# An antibody Fv against a bacterial pyridoxamine 5'-phosphate oxidase domain protein

The binder covers a patch of loops, helices and short stretches of strand on a bacterial protein containing a pyridoxamine 5'-phosphate oxidase N-terminal domain. The surface mixes exposed hydrophobic side chains with charged residues and accessible backbone. Every structure and binding outcome here comes from computation, with no measurement behind it.

Target sequence: MDEVYKFLKENPVFYVATMDGDQPRVRPFGVVALFEDRLYLQTGNIKNVYKQMMKNPKIELCTMSKDGTSWLRVAAEVVHDGRIEARRRMLEENPVLKKLYAEDDGVGEVLWLKNAEATFYSFTEAPRTVKF

Starting Fv: VH: DVQLQESGPSLVKPSQTLSLTCSVTGDTIEKFVWSWIRKFPGNRLEYMGYVLNKEDIDYNPSLKSRISITRDTSKNQYYLDLNSVTTEDTATYYCANNGGSYWGQGTLVTVSA VL: DIVLTQSPATLSVTPGNSVSLSCRASQSVSSVLHWYQQKSHESPRLLIKFASTSVSGIPSRFSGSGSGTDFTLSINSVETEDFGMYFCQQRFLFPFTFGGGTKLEIK

Predicted starting complex, target first:
Amino acid sequence: MDEVYKFLKENPVFYVATMDGDQPRVRPFGVVALFEDRLYLQTGNIKNVYKQMMKNPKIELCTMSKDGTSWLRVAAEVVHDGRIEARRRMLEENPVLKKLYAEDDGVGEVLWLKNAEATFYSFTEAPRTVKF
Amino acid sequence: DVQLQESGPSLVKPSQTLSLTCSVTGDTIEKFVWSWIRKFPGNRLEYMGYVLNKEDIDYNPSLKSRISITRDTSKNQYYLDLNSVTTEDTATYYCANNGGSYWGQGTLVTVSA
Amino acid sequence: DIVLTQSPATLSVTPGNSVSLSCRASQSVSSVLHWYQQKSHESPRLLIKFASTSVSGIPSRFSGSGSGTDFTLSINSVETEDFGMYFCQQRFLFPFTFGGGTKLEIK
């Protein structure tokens, strides 16, 4: 998990795919947090991605390394965490979010990755998989 | 320090459009999600919809395509339009922030011939 | 839509006694359940957010518990000012529905 977290922090724009019925949808995400030995994402409950995640929690995310030689894919199931402590941790780790969100604003939501399978790819080596 | 005030007609005829304004003071409406909620006779509350911006807006399916929520950041106001009203739309209408901590005083709108 | 069922519909209590109000959701709302008080001719007042987090300025006799589908608002040693309507609201998934309410009245 720490290796996945570091890769996402080093390549902070990553793309999250969700299902809208049978239609795949994708959009950029920019933040992650570590809390209680889990990897957290953040979105708003007013966003279509959140509504899609609540109806089908299976997601995949992808990002490319800055030099373009490697990329990461993480397949997982999102789990909603309603607790104020998790919301607060996300804002503390990612202060830029405080421009748009507060821990108790009724909009911001945090979700952690369950049964995650992360695969590291490059052009030169066989893929390597980590599970958490 | 954030205050909300509903304004608009107290009486609307069936088939007309109910139009309400929420005036916000103490902060700019640009950075928060704002909502309309109504309370029917008999104490039933209904969340009508929210607006943040053009892409982040949604309406209760029970209101179908009759509802529109818009905003004017230059006036620091947001609006409710409810088309084709019937007597079943008689209720007290509230504007509120999305977190539920700030509510207007409410305005009773009666739909009657 | 997520349906919230509040029970009982009316609860009569002698001041000084403690009560519990129930809210049950038709599907899990995680812990994203708020409680409001509404007295006659007033706007709703937020009492508890996220099932159990106290709101500043609300008396400590109000507390909330639960997660998933079953939630409880507890009022220890009810005071005369506590009489009125109580609503739960889920904010887990739009539309952010309310329960039908519990009326707390003097016995």

H: and L: mark the binder's heavy and light chains, target residues have no prefix, and numbering is sequential along each chain. Initially, the heavy chain meets I46, K47, K51, G106 and V107, while the light chain reaches from N45, Y50 and M54 across H80 and G82 to I84, R87 and D104. Each variant is built from and compared with the reference, the best design so far.

## H:V33->S and H:G99->D

What happens with more polar side chains in CDR-H1 and CDR-H3? Predicted binding is sharply reduced, and the model cannot place the Fv reliably. In the reference, H:V33 rests against I46 and V107, while H:G99 grazes D105 and G106. Serine may give up hydrophobic cover, and aspartate may be repelled by D105, but their effects cannot be separated.

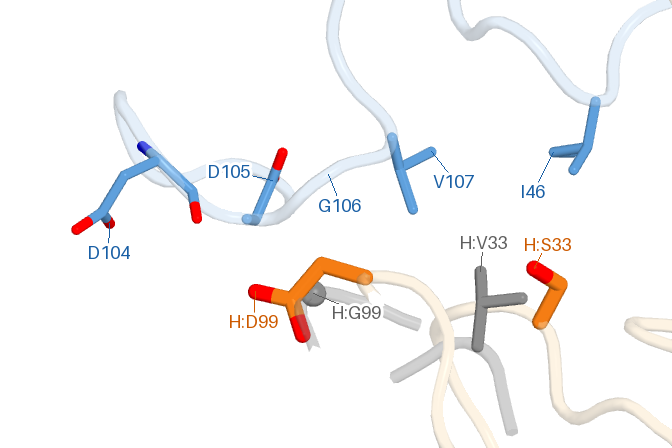
H:V33->S and H:G99->D near I46, D105, G106 and V107, with old side chains gray, new ones orange and target residues blue. These views use one predicted model apiece and draw its polar contacts as dashes; the description keeps to bonds found in a majority of the models.

## H:K31->D, H:L52->R and H:G99->A

How do mutations in all three heavy-chain loops fare together? Predicted affinity increases, and this variant becomes the reference. H:A99 packs against D105, which glycine only brushed, and H:N98 gains a hydrogen bond to that residue's backbone. H:D31 just reaches L100, where lysine had no stable partner. H:R52 gives up leucine's contact with I46 and sits near the like-charged K47. A closer fit around D105 may outweigh that cost, though no single mutation can take the credit.

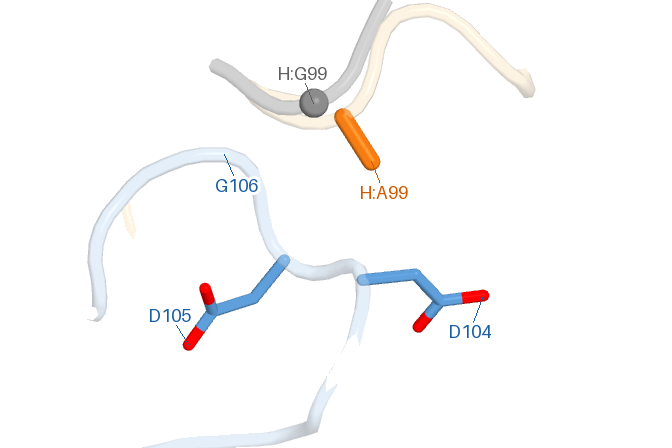
H:G99->A beside D104, D105 and G106.

## H:A99->S

Does a hydroxyl at this CDR-H3 position matter? Predicted binding is essentially unchanged, so the reference keeps alanine. Serine lies against D105 just as alanine does, suggesting that either small side chain fits.

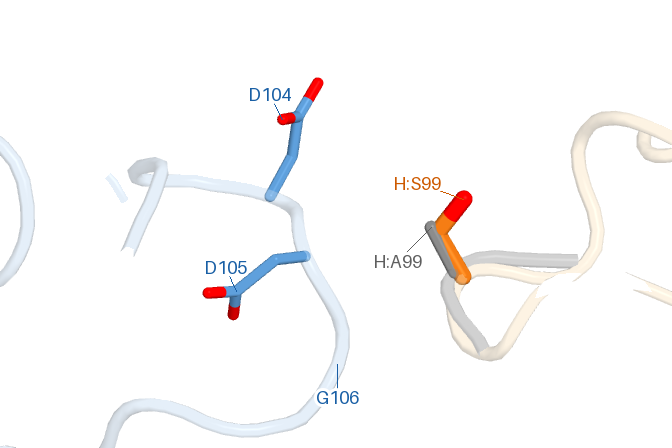
H:A99->S beside D104, D105 and G106.

## H:Y50->T and H:N98->D

What follows from shrinking a CDR-H2 aromatic and adding an acid to CDR-H3? The modelled interaction gets much weaker. Threonine hardly reaches I46, which tyrosine covered. H:D98 touches V107 but loses asparagine's hydrogen bonds to the D105 and G106 backbone. Aspartate lacks the amide donor and brings negative charge to an acidic loop, so both mutations plausibly contribute.

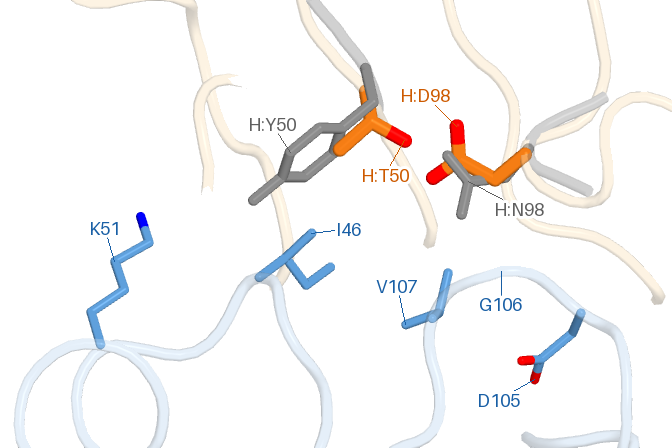
H:Y50->T and H:N98->D with I46, D105, G106 and V107.

## H:R52->Y

What does an aromatic ring do at this CDR-H2 position? The variant performs about equally in silico, and arginine stays. Tyrosine removes the like-charge pairing with K47 and restores packing on I46, while H:Y50 regains a hydrogen bond to K51. However, H:N98 loses its bond to D105, so the changes may cancel.

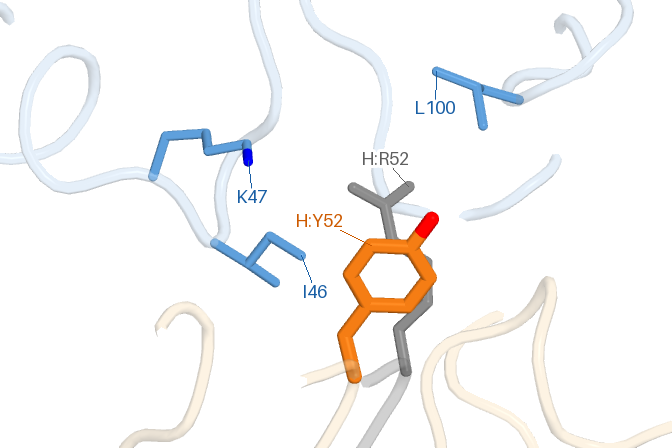
H:R52->Y with I46, K47 and L100.

## H:R52->E and L:F94->N

How does a charge reversal combine with a polar residue in CDR-L3? By the model, this variant is far less likely to bind. Glutamate might seem a natural partner for K47, yet it finds no lasting contact, and position L:94 has none before or after. H:D56 exchanges its K47 salt bridge and I46 packing for a hydrogen bond to N48. The neighbouring acids may disturb CDR-H2, although the light-chain mutation could also be responsible.

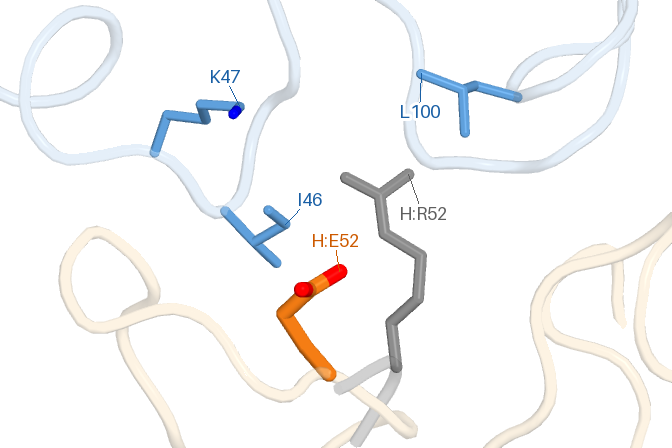
H:R52->E with I46, K47 and L100.

## L:F94->P

What does proline do in CDR-L3? Predicted binding is improved, and the mutation enters the reference. Proline nestles against N45, whereas phenylalanine had no consistent partner. The heavy chain's contacts shift too: H:R52 leaves K47 to pack on L100 and hydrogen-bond to its backbone, H:Y50 reaches V107, and H:D56 loses its K47 salt bridge and most of its contact with I46. Proline's constrained backbone may shape the loop so that the whole Fv sits better.

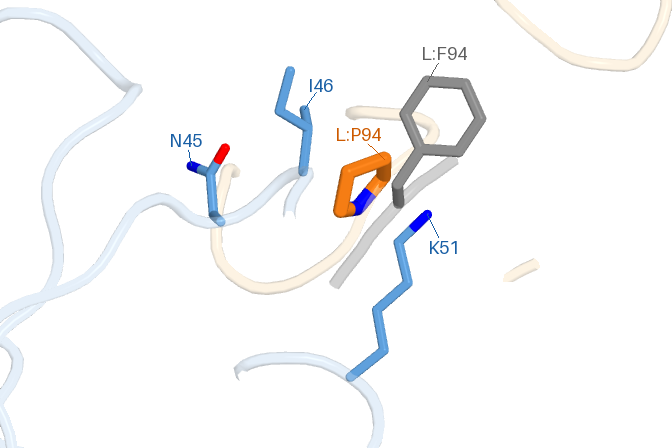
L:F94->P with N45, I46 and K51.

## L:F92->I

Can a branched aliphatic side chain replace this CDR-L3 ring? Predicted affinity decreases, so phenylalanine stays. Isoleucine keeps the backbone hydrogen bond to Y50 and the packing on M54 and H80. In CDR-L1, however, L:S30 stops packing against H80, and L:V32 replaces L:S31 against G82. The flat ring may fill this site better and help position the adjacent loop.

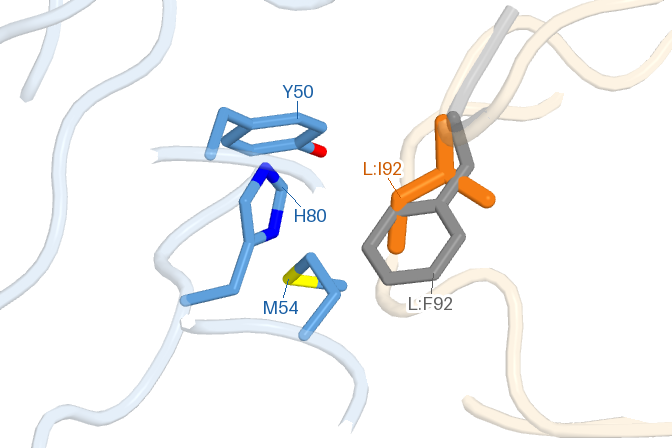
L:F92->I with Y50, M54 and H80.

## L:L93->R and L:F96->L

What if CDR-L3 gains a positive charge and loses a ring? Predicted binding falls steeply, leaving no dependable model of the complex. In the reference, L:L93 lies against Y50 and L:F96 against N45. Arginine could be unwelcome near K51, and leucine may cover N45 poorly, but neither idea is tested alone.

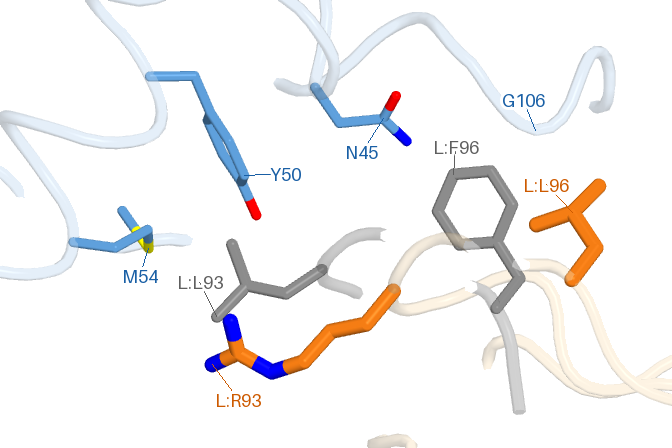
L:L93->R and L:F96->L with N45, Y50, M54 and G106.

## H:D56->G and L:S31->D

What comes of removing an acid from CDR-H2 and adding one to CDR-L1? The variant underperforms heavily in silico, with its placement on the target uncertain. H:D56 only skims I46 in the reference, whereas L:S31 fits against G82 and hydrogen-bonds to the G82 and R83 backbone. A larger, charged residue may not suit that close approach, though glycine could also loosen CDR-H2.

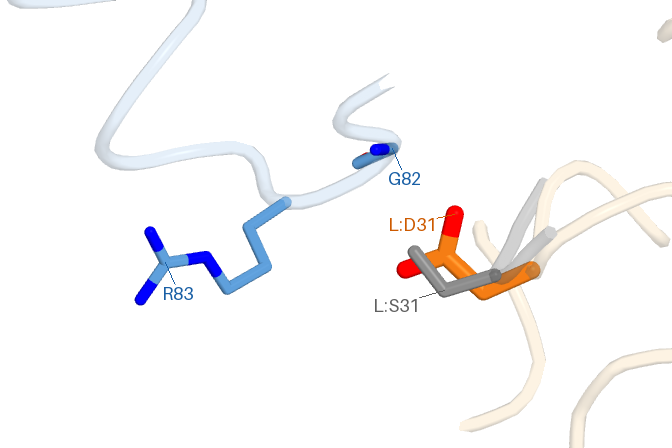
L:S31->D beside G82 and R83.

## H:V33->Y, L:P94->F and L:F96->T

How does the interface respond when aromatic bulk is redistributed? The modelled interaction becomes far weaker. H:Y33 adds D105 to valine's contact with V107, and L:F94 touches I46 instead of N45, while L:T96 loses N45 altogether. H:Y50 leaves V107, and H:R52 loses its hydrogen bond to L100. Undoing the proline probably contributes, but crowding by tyrosine and the missing L:96 ring may matter too.

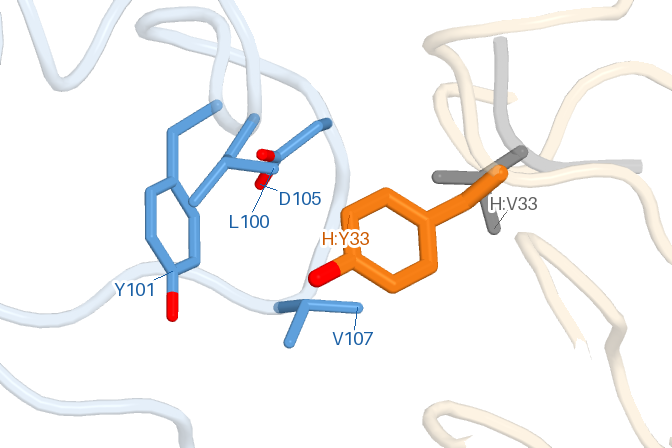
H:V33->Y with L100, Y101, D105 and V107.

## H:R52->G and L:F92->V

What happens with smaller residues in both CDR-H2 and CDR-L3? Predicted affinity drops greatly, and no trustworthy arrangement emerges. Glycine removes the side chain that meets L100, and valine offers less surface than phenylalanine for M54 and H80. The latter fits the isoleucine result, although the blame cannot be divided.

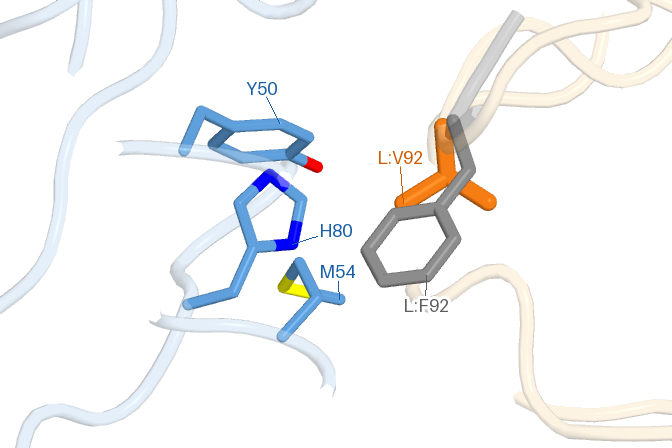
L:F92->V with Y50, M54 and H80.

## H:D58->N and L:R91->S

Does neutralising a charge on each chain make a difference? Predicted binding holds steady, and neither mutation is kept. H:N58 packs on I46 as aspartate does. L:S91 makes a backbone hydrogen bond to N45, where arginine only brushed N45, G106 and E109. H:R52 gains a salt bridge with D105, while L:S31 loses its bond to R83, so new polar contacts bring no net benefit here.

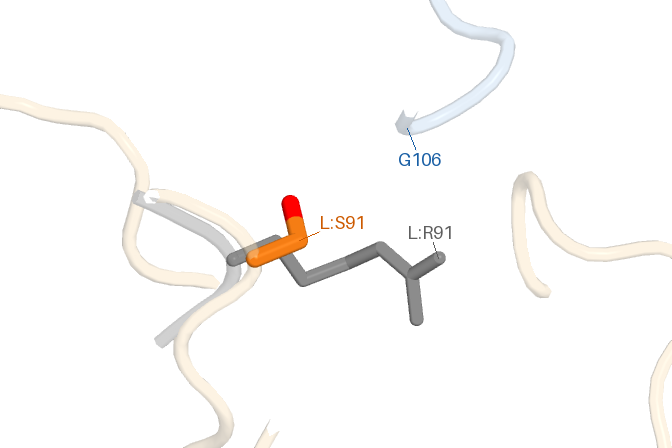
L:R91->S near G106.

## H:D58->V, H:A99->V and L:F92->Y

What is the effect of two valines and a tyrosine? The model makes this variant much less likely to bind. H:V58 still meets I46, H:V99 grazes D104 and D105 as alanine now does, and L:Y92 keeps phenylalanine's partners Y50, M54 and H80. These unchanged contacts do not explain the loss.

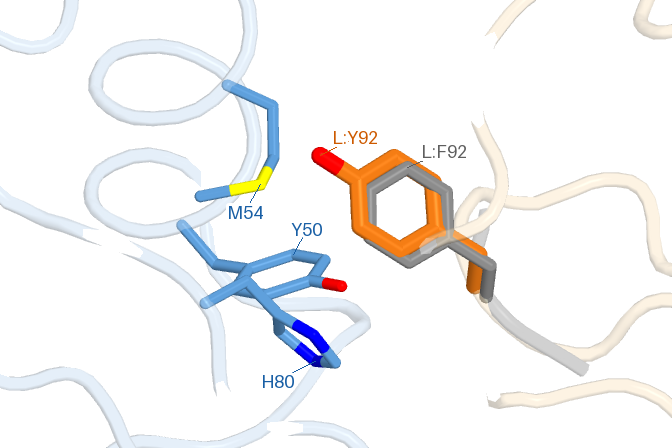
L:F92->Y with Y50, M54 and H80.

## H:D31->N and H:D58->Y

What happens when two heavy-chain aspartates become an amide and an aromatic? The variant outperforms the reference by a wide margin in silico and replaces it. Position H:31 has no stable target contact either way, and H:58 keeps I46 as its partner. Tyrosine may cover that hydrophobic side chain more broadly than aspartate, asparagine or valine can. Less negative charge near an acidic target loop could also help, and neither mutation is tested alone.

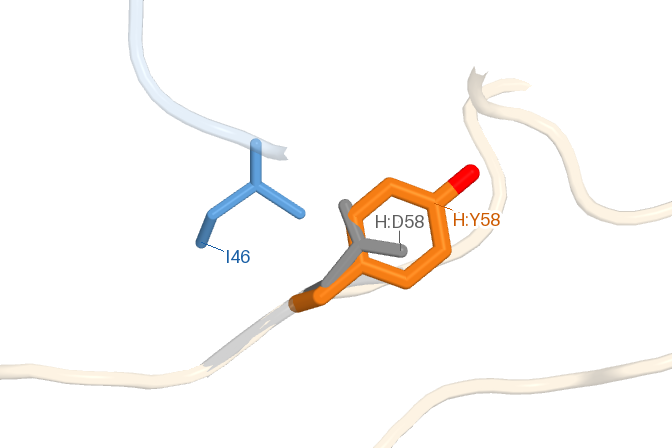
H:D58->Y beside I46.

## H:T28->I, H:N31->K and L:F92->P

How do two CDR-H1 mutations combine with another CDR-L3 proline? Predicted binding is greatly reduced, and all three are discarded. Neither heavy-chain position holds a target contact before or after. L:P92 keeps the backbone hydrogen bond to Y50 but loses M54 and H80, and L:S30 also lets go of H80. The missing ring is the likeliest cause, though it is not isolated.

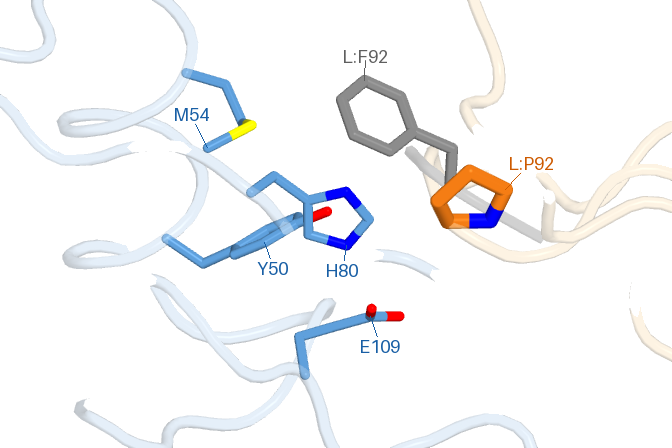
L:F92->P with Y50, M54, H80 and E109.

## The resulting design

The best design overall carries H:K31->N, H:L52->R, H:D58->Y, H:G99->A and L:F94->P. Its predicted binding is far stronger than that of the starting Fv, and its interface is modelled with confidence.

Final Fv: VH: DVQLQESGPSLVKPSQTLSLTCSVTGDTIENFVWSWIRKFPGNRLEYMGYVRNKEDIYYNPSLKSRISITRDTSKNQYYLDLNSVTTEDTATYYCANNAGSYWGQGTLVTVSA VL: DIVLTQSPATLSVTPGNSVSLSCRASQSVSSVLHWYQQKSHESPRLLIKFASTSVSGIPSRFSGSGSGTDFTLSINSVETEDFGMYFCQQRFLPPFTFGGGTKLEIK

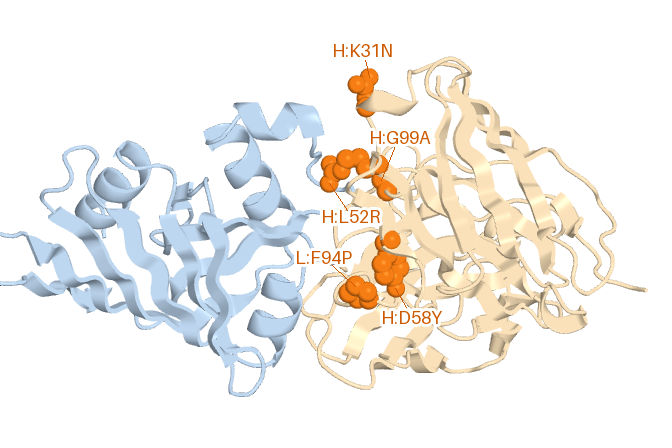
The whole final complex, with the target pale blue, the binder pale orange and side chains that differ from the start as orange spheres.

## What this target wants from a binder

The predictions favor hydrophobic cover for I46 and V107, supplied by tyrosines at H:50 and H:58 and valine at H:33. In CDR-L3 they favor phenylalanine at L:92 against M54 and H80, leucine at L:93 against Y50, and proline at L:94 with phenylalanine at L:96 around N45. The evidence is most direct for L:92 and L:94, each tested alone.

Along exposed backbone, the modelled interface relies on hydrogen bonds from serines at L:30 and L:31 to G82 and R83, asparagine at H:98 to D105, and arginine at H:52 to L100. Tyrosine does as well at H:52 before the proline is introduced. Position H:99 suits a small residue, alanine or serine. L:K49 pairs with D104, and L:F50 covers I84, R87 and D104, though neither is varied.

The predictions argue against replacing L:F92 and, from combined mutations only, against shrinking the other hydrophobic contact residues or placing acids at H:52, H:98, H:99 or L:31. They favor well-fitted packing and backbone hydrogen bonds over simply adding salt bridges.